Target, a GCN5-related N-acetyltransferase from Aminomonas paucivorans (possibly one domain of it): MNIRPATPADALSIGTVRCTAWRHAYEGLVPREILGHLDPREDVPRFLPVLVDPDGIFLVAEEEGEVTGFLFGGANRDLEPSPYEGEIYALYVLPPRQRRGTGTALLDRFAQAWVSRGRWSALAWVLEKNPYEDFFPRSGARPLDRREILLEGTPLSVRGYGFQDLRGRGEGGR

Starting binder, a minibinder of 81 residues: SKPDLYYLDEEGELRPATNDIYYGFYFYFSKDWLDRLDDEDREIFYKILDILKRGLDDEDLREAIRLAEELQRRQEEKRRR

Structure prediction before any mutation:
């Protein structure tokens, strides 16, 4: 397994991972209509602008030439002050590759990149009742407040998970 | 202290991030980065956006990806000067 920066050429593979992971993880949580029209090609306009922005951290996990997971993170999107300077916007792994450490490897590489920029706090917003929600507290995040978001008009509940200090993950940070 | 973040909406328009209740499914990029691009690189970026507005057929996607790779390569060369 190799963790590397994503490139524009990865855009469709990243979309495939997202759509596949969503259908698997969010069945029964996200309306079937929304899951039914997911299309990796429609994700390309969402990814491509951010893939060329070096200020973001966009990583892929690759096994034998196949993209099997990705993480995209950067600055916290909230306009209000926060003790969490960063945010993991997305972390998805193909279902056959889950429980093989791919999520942890992506997180560790994100932590190293984020710390090298002189920052070490980050949060993520995770759909509640997601079967993989416990990845974050098992990885050392503390539970934060809940929020309601709208997904195509449907209110969904998300919970925040905060990493106060990502230094030292993997082979060390700064 | 926070960088200004932007996203591409469903109509392909560039929008600033807000604190409104929205999906966690917009992908954000830096206004500071966009402002640092020289005129040629910024033109390439907006050309990518224009292609993505037109549609998602194979030809358009391949052209947008090729331009994005070129922009990325140009940015890497400028960092190495």
């Amino acid at each position: 397994m190799n963790i590397r920066p994503a490139t524009p050429a990865d855009a469709l593979s990243i979309g495939t991972v997202r759509c596949t992971a969503w259908r698997h993880a969010y069945e029964g949580l996200v309306p079937r209509e929304i899951l039914g029209h997911l299309d990796p090609r429609e994700d390309v306009p969402r990814f491509l602008p951010v893939l060329v922005d070096p200020d973001g951290i966009f990583l892929v996990a690759e096994e034998e030439g196949e993209v099997t997971g990705f993480l995209f993170g950067g600055a916290n999107r909230d306009l209000e002050p926060s003790p969490y300077e960063g945010e993991i916007y997305a972390l998805y792994v193909l279902p056959p590759r889950q429980r093989r450490g791919t999520g942890t490897a992506l997180l560790d590489r994100f932590a190293q990149a984020w710390v090298s920029r002189g920052r070490w706090s980050a949060l993520a917003w995770v759909l509640e009742k997601n079967p993989y929600e416990d990845f974050f507290p098992r990885s050392g995040a503390r539970p934060l407040d809940r929020r309601e978001i709208l997904l195509e008009g449907t209110p969904l509940s998300v919970r925040g998970y905060g990493f106060q200090d990502l230094r030292g993950r993997g082979e060390g940070g700064r | 202290s926070k960088p200004d973040l932007y996203y591409l909406d469903e109509e392909g328009e560039l929008r600033p991030a807000t604190n409104d209740i929205y999906y966690g499914f917009y992908f954000y990029f830096s206004k500071d980065w966009l402002d640092r691009l020289d005129d040629e690189d910024r033109e390439i970026f907006y050309k990518i956006l224009d292609i993505l507005k037109r549609g998602l057929d194979d030809e358009d996607l391949r052209e947008a990806i090729r331009l994005a790779e070129e922009l990325q390569r140009r940015q890497e060369e400028k960092r190495r000067r």

The site on the target combines three surfaces. One is helical: Pro8, Ala9, Arg18, Trp22 and the stretch from Arg41 to Val52, which is greasy but has charged residues at its start. The second is a set of strands, including Phe72, Ala75, Tyr89, Trp125, Leu127 and Ile149 to Leu151. The third is loops, notably Asp53 to Asp55 and Asn76 to Asp78. The starting binder meets the strands and loops mainly with its own loops, and the helices mainly with its helices 2 and 3.

Everything said here about structure or binding is computed; nothing has been measured. Each design is compared with the reference, the best design so far, and replaces it only if it ranks better.

Design 1: positions 27, 36 and 52

Is replacing Phe27 to Met, Arg36 to Leu and Leu52 to Trp a neutral change as far as binding goes?

Prediction: yes, neutral. The reference stays. Phe27, in a loop, sits among target Arg46, Phe47, Val50, Phe72 and Ala90; Met27 keeps all but Ala90. Arg36, on helix 1, gives up its salt bridge with target Asp55, and Leu36 finds no lasting partner. On helix 2, Trp52 stays on target Pro45 but trades Leu48 for Arg46. Presumably the greasy contacts that remain make up for the lost charge pair.

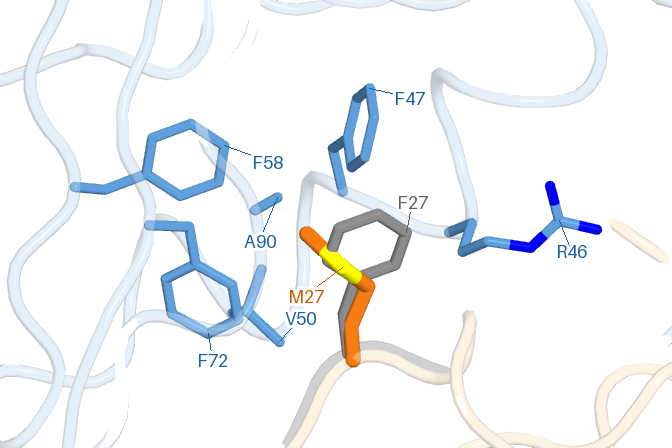
Phe27 to Met, with the old side chain gray, the new one orange and target Arg46, Phe47, Val50, Phe72 and Ala90 in blue. The close-ups each come from a single predicted structure, whose polar contacts are dashed; a bond that most other predictions lack is treated as absent in the text.

Design 2: positions 5, 28 and 45

Label the variant with Leu5 to Gln, Tyr28 to His and Phe45 to Tyr as gain, loss or neutral with respect to binding.

Prediction: neutral, so the reference is unchanged. Leu5, in a loop, rests on target Ala75 and Arg77, while Gln5 only grazes that area. His28 keeps Tyr28's contact with target Arg77 but loses Tyr89. Tyr45, on helix 2, holds target Pro49 and Val52 just as Phe45 does. A new hydrogen bond from the backbone of binder Tyr26 to target Arg77 may offset the weaker packing.

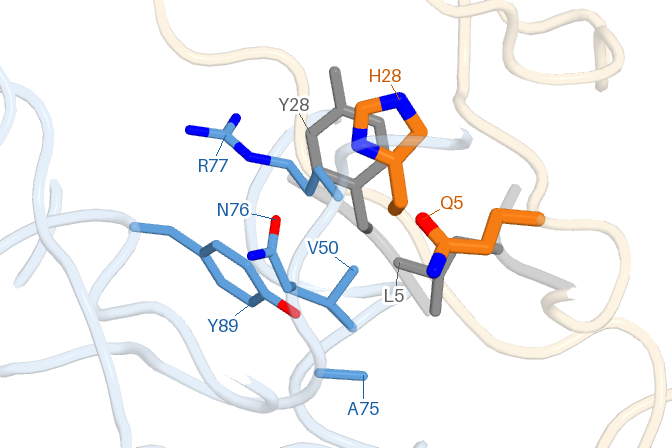
Tyr28 to His and Leu5 to Gln, near target Ala75, Asn76, Arg77 and Tyr89.

Design 3: positions 19, 49, 61 and 68

Classify the effect of Asn19 to Asp, Leu49 to Met, Leu61 to Asn and Ala68 to Phe on interface affinity: enhancing, neutral or detrimental?

Prediction: detrimental, by a large margin. The reference stays. Asn19's side chain hydrogen-bonds to the backbone of target Leu79, and Asp19 loses that. Leu49 leaves target Pro49 when it becomes Met. Leu61, on helix 3, covers target Arg41 and Val44; Asn61 holds neither, plausibly because it is polar where a greasy side chain fits. Phe68 reaches target Leu51 and Val52 as well as Pro8, but no longer touches Leu48. The four replacements cannot be separated.

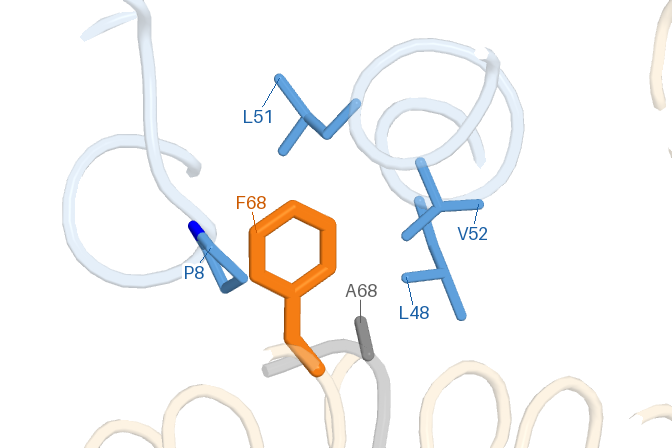
Ala68 to Phe, near target Pro8, Leu48, Leu51 and Val52.

Design 4: positions 18, 23 and 28

Would you expect Thr18 to Asn, Tyr23 to Trp and Tyr28 to Thr to help this binder engage the target?

Prediction: no, engagement seems unaffected, and the reference holds. All three positions are in loops. Residue 18 grazes target Leu79 before and after. Tyr23 packs against target Leu151, whereas Trp23 makes only faint contact with Ile149. Thr28 keeps target Arg77 and gives up Tyr89. Contacts are lost overall, yet the ranking hardly moves, and the contacts do not explain why.

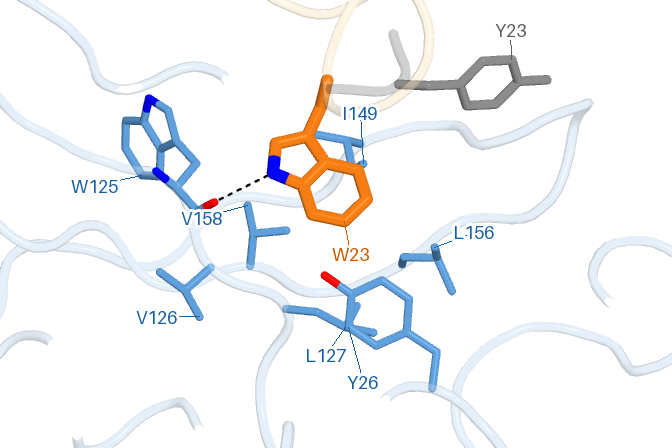
Tyr23 to Trp, near target Tyr26, Trp125, Leu127, Ile149 and Leu151.

Design 5: positions 21, 22, 52 and 69

How does binding shift, if at all, with Ile21 to Ala, Tyr22 to Phe, Leu52 to Gln and Glu69 to Tyr?

Prediction: it doesn't shift, and the reference remains. Ala21 swaps target Ile149 for Arg77. Phe22 settles on target Leu150 and Leu151, which Tyr22 touches only lightly. Gln52 keeps Pro45 but drops Leu48. On helix 3, Glu69 lies on target Pro8; Tyr69 adds Thr7 and Ala9, with hydrogen bonds to Thr7 and to the backbone of Ala9. Elsewhere, the salt bridge between binder Arg36 and target Asp55 disappears. Gains and losses may simply cancel.

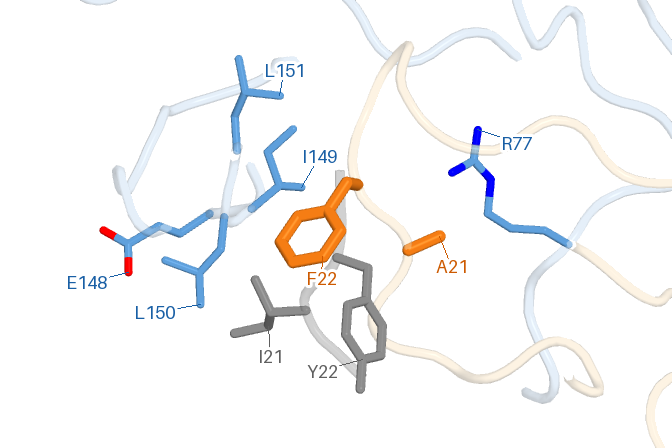
Tyr22 to Phe and Ile21 to Ala, near target Arg77, Ile149, Leu150 and Leu151.

Design 6: positions 5, 23 and 28

Explain how Leu5 to Tyr, Tyr23 to Phe and Tyr28 to Leu change binding to the target.

Prediction: they leave it as it is, so the reference carries on. Tyr5 stays on target Ala75 but loses Arg77. Phe23 has no lasting contact, where Tyr23 has Leu151. Leu28 holds target Arg77 without Tyr89. Binder Lys2 also loses its hydrogen bond to the backbone of target Glu80, while Tyr26 gains a backbone one to Arg77. These exchanges may balance.

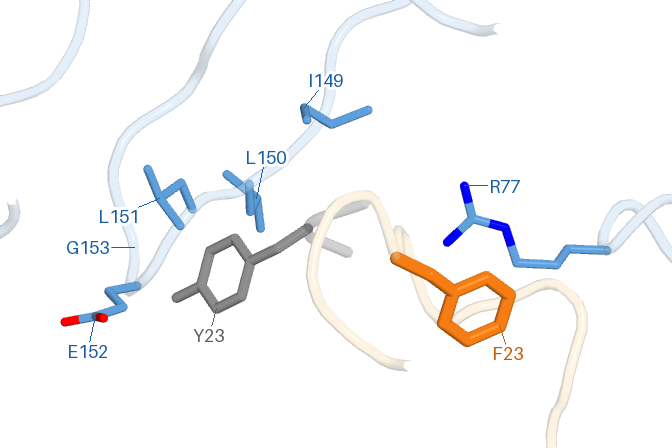
Tyr23 to Phe, near target Ile149, Leu150 and Leu151.

Design 7: positions 8, 22 and 28

Is the combination of Leu8 to Val, Tyr22 to Leu and Tyr28 to Pro a neutral change as far as binding goes?

Prediction: no, it's beneficial, and this design becomes the reference. Val8, on strand 1, moves from target Pro45 to Pro49. Leu22 packs on target Ile149, where Tyr22 makes only light contact. Pro28 keeps Arg77 and Tyr89 and adds Phe72. A likely reason is that small greasy side chains suit these greasy neighbors, though no variant shows which replacement matters.

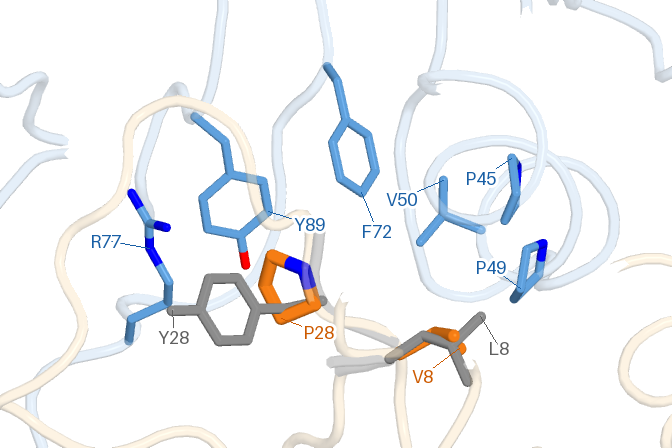
Tyr28 to Pro and Leu8 to Val, near target Pro45, Pro49, Phe72, Arg77 and Tyr89.

Design 8: positions 25, 56 and 68

Label the variant with Phe25 to His, Leu56 to Tyr and Ala68 to Tyr as gain, loss or neutral with respect to binding.

Prediction: loss, a plain one, so the reference stays. In the reference, Phe25 now lies against target Arg18 and Arg46. His25 turns to Trp22, Leu151 and Glu152, with a hydrogen bond to Glu152. Tyr56 keeps Arg41 but leaves Glu42 and Pro45. Tyr68 spreads from Pro8 onto Leu48, Pro49 and Val52. New contacts do not rescue the design; the bulk at position 68 may disturb its surroundings.

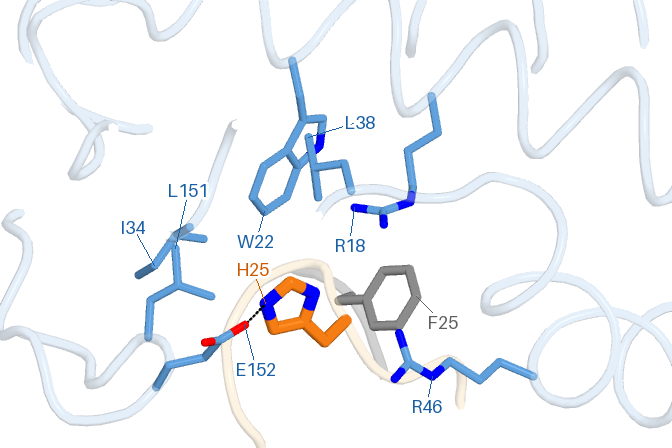
Phe25 to His, near target Arg18, Trp22, Arg46, Leu151 and Glu152.

Design 9: positions 52, 61, 64 and 69

Classify the effect of Leu52 to Val, Leu61 to Phe, Ala64 to Glu and Glu69 to Tyr on interface affinity: enhancing, neutral or detrimental?

Prediction: detrimental, and heavily so. The reference is kept. Val52 still touches target Pro45. Phe61 holds Leu12 and Val44 but loses Arg41. Glu64 now lies on target Leu48, where a charge beside a greasy side chain is a plausible cost. Tyr69 makes the same new contacts as in design 5, which was neutral. Binder Leu56 also loses its hold on Arg41 and Glu42.

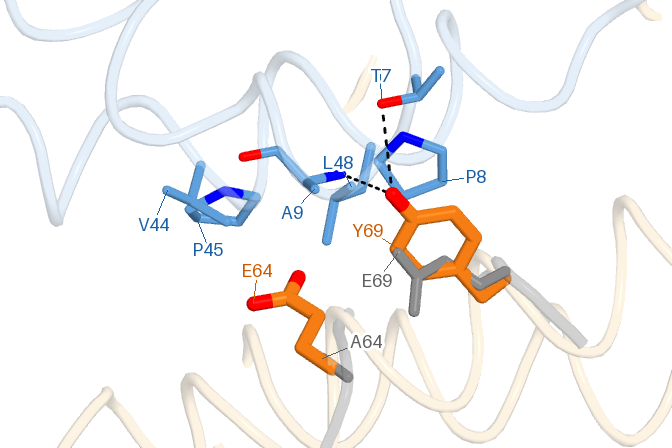
Glu69 to Tyr and Ala64 to Glu, near target Thr7, Pro8, Ala9 and Leu48.

Design 10: positions 5, 25 and 61

Would you expect Leu5 to Phe, Phe25 to Pro and Leu61 to Ile to help this binder engage the target?

Prediction: yes, it should help, and this design becomes the reference. Phe5 covers target Ala75 as well as Arg77. Pro25 keeps Phe25's contacts with Arg18 and Arg46. Ile61 stays on Arg41 and Val44 but leaves Leu12. Binder Lys2 loses its contacts with Asp78 and Glu80, so the gain comes despite that. The broader greasy contact at position 5 may contribute, but the three replacements are not separated.

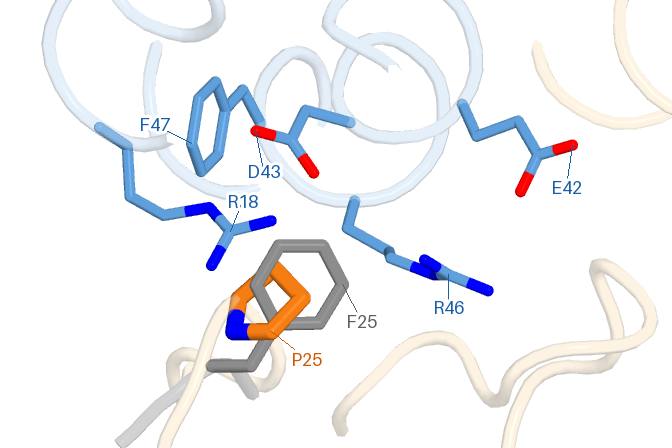
Phe25 to Pro, near target Arg18 and Arg46.

Design 11: positions 9, 19, 45 and 49

How does binding shift, if at all, with Asp9 to Leu, Asn19 to Phe, Phe45 to Tyr and Leu49 to Phe?

Prediction: it shifts sharply downward, and the reference stays. Leu9 loses a faint touch on target Arg46. Phe19 moves onto Ile149, Tyr45 reaches Val52 as well as Pro49, and Phe49 packs more firmly on Pro49. Yet the whole binder sits differently, and contacts from Val8, Tyr26 and Phe29 weaken. The added aromatic bulk may be what displaces it.

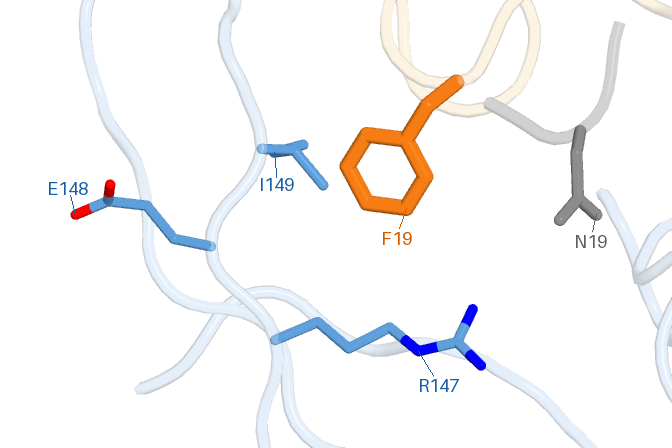
Asn19 to Phe, with the old binder laid onto the new pose, near target Arg147, Glu148 and Ile149.

Design 12: positions 10, 22, 61 and 71

Explain how Glu10 to Pro, Leu22 to Glu, Ile61 to Leu and Leu71 to Val change binding to the target.

Prediction: they plainly erode it, so the reference holds. Pro10 grazes target Arg46 as Glu10 does. Leu22's backbone hydrogen bond to Arg77 vanishes, and Glu22 only skims Leu150, Leu151 and Glu152; a negative charge near Glu152 is probably unwelcome. Leu61 keeps Ile61's contacts with Arg41 and Val44. Val71 loses a light touch on Val52.

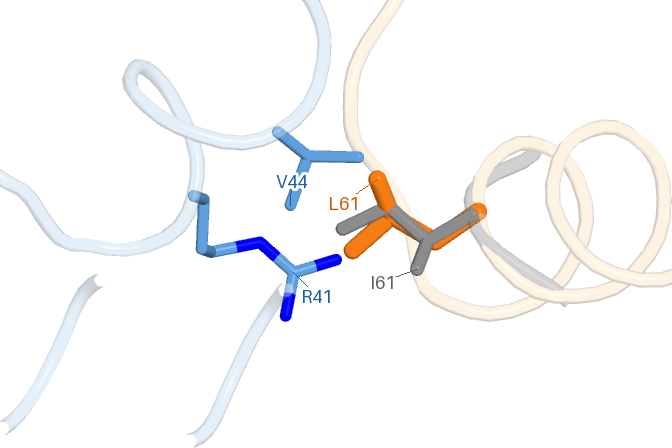
Ile61 to Leu, near target Arg41 and Val44.

Design 13: positions 2, 3, 23 and 62

Is replacing Lys2 to Phe, Pro3 to Glu, Tyr23 to Phe and Arg62 to Glu a neutral change as far as binding goes?

Prediction: no, it's beneficial, and the reference passes to this design. Phe2 packs on target Arg77 and Asp78 and pairs backbone to backbone with Arg77, where Lys2 barely meets Leu79. Phe23 gives up Tyr23's hydrogen bonds to Tyr26 and the backbone of Leu127, but nestles among Trp22, Tyr26, Val30, Leu127, Ile149, Leu156 and Val158. An aromatic ring without a polar group plausibly suits that greasy pocket. Residues 3 and 62 have no lasting contact before or after.

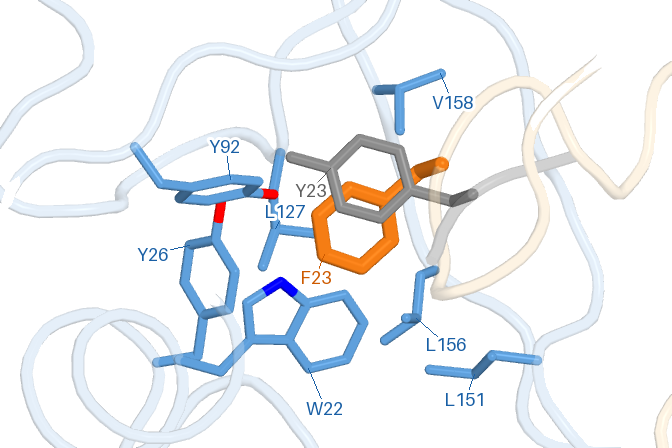
Tyr23 to Phe, near target Trp22, Tyr26, Leu127, Leu156 and Val158.

Design 14: positions 1, 26 and 56

Label the variant with Ser1 to Thr, Tyr26 to Met and Leu56 to Tyr as gain, loss or neutral with respect to binding.

Prediction: loss, again a plain one, and the reference stays. Thr1 makes only light contacts, like Ser1. Met26 barely meets target Arg46, on which Tyr26 packs; losing the aromatic ring beside that positive charge may matter. Tyr56 keeps all of Leu56's contacts with Arg41, Glu42 and Pro45. Binder Asn19 and Asp20 also lose hydrogen bonds to Arg147 and the backbone of Leu150.

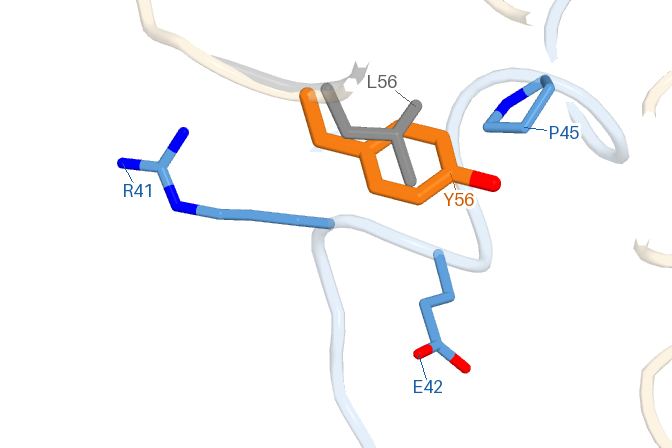
Leu56 to Tyr, near target Arg41, Glu42 and Pro45.

Design 15: positions 19, 45 and 56

Classify the effect of Asn19 to Phe, Phe45 to Val and Leu56 to Asp on interface affinity: enhancing, neutral or detrimental?

Prediction: detrimental, plainly, so the reference is not replaced. Phe19 packs on target Arg147 and Ile149 but gives up Asn19's hydrogen bonds to Arg147 and the backbone of Glu148. Val45 no longer reaches Pro49. Asp56 keeps only Arg41 and comes close to target Asp39, where like charges probably repel. A regained salt bridge between binder Arg36 and target Asp55 does not compensate.

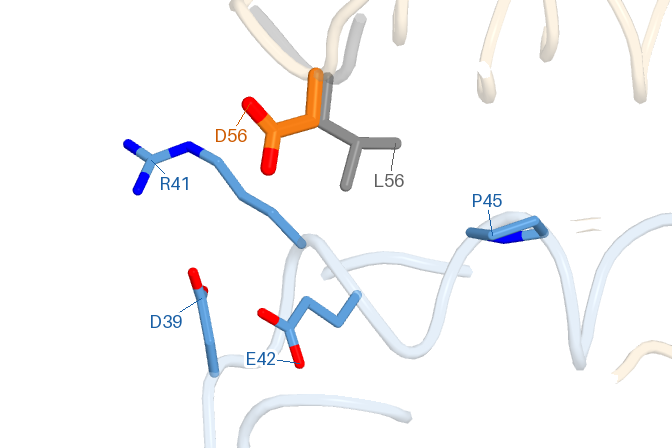
Leu56 to Asp, near target Asp39, Arg41, Glu42 and Pro45.

The overall best is design 13, predicted to rank far better than the starting binder, with a confidently modelled interface: SFEDFYYVDEEGELRPATNDILFGPYFPFSKDWLDRLDDEDREIFYKILDILKRGLDDEDIEEAIRLAEELQRRQEEKRRR

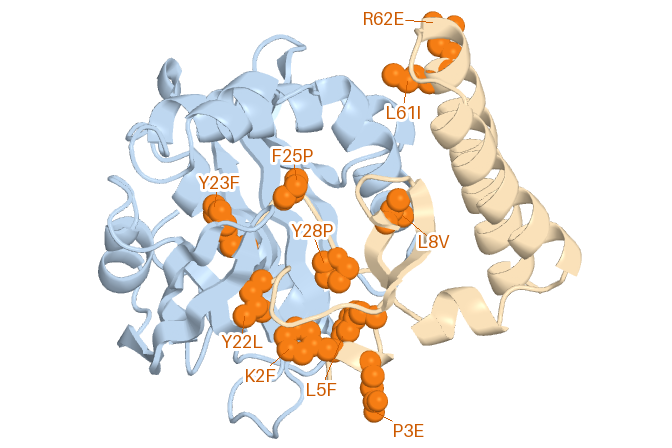
The whole final complex, target pale blue and binder pale orange, with the side chains that differ from the start shown as orange spheres.

What this target wants from a binder

The predictions favor a greasy, closely fitted surface with a few well-placed polar contacts. Along the binder's loops, aromatic side chains at positions 2, 5 and 23 suit the target's strands and the Arg77 loop. Phe23 is neutral in one set and part of a gain in another, so its value seems to depend on its surroundings. Position 28 tolerates several side chains, but only the set with Pro improves. Position 22 favors Leu over Glu.

Against the target's helices, the predictions favor Leu or Ile at position 61, Leu at 49 and 56, and Ala at 68. Every set that changes 49, 56 or 68 ranks worse, though always alongside other replacements. Phe45 tolerates Tyr in one set, while the set with Val loses. Asn19 is worth keeping for its hydrogen bonds, as all three sets that replace it lose.

Asp58 pairs with target Arg41 at both start and finish and is never varied, so its importance is untested. The salt bridge from Arg36 to Asp55 looks dispensable. What to avoid, on these predictions, is negative charge near target Asp39, Glu152 or Leu48, and extra bulk where the helices already fit closely.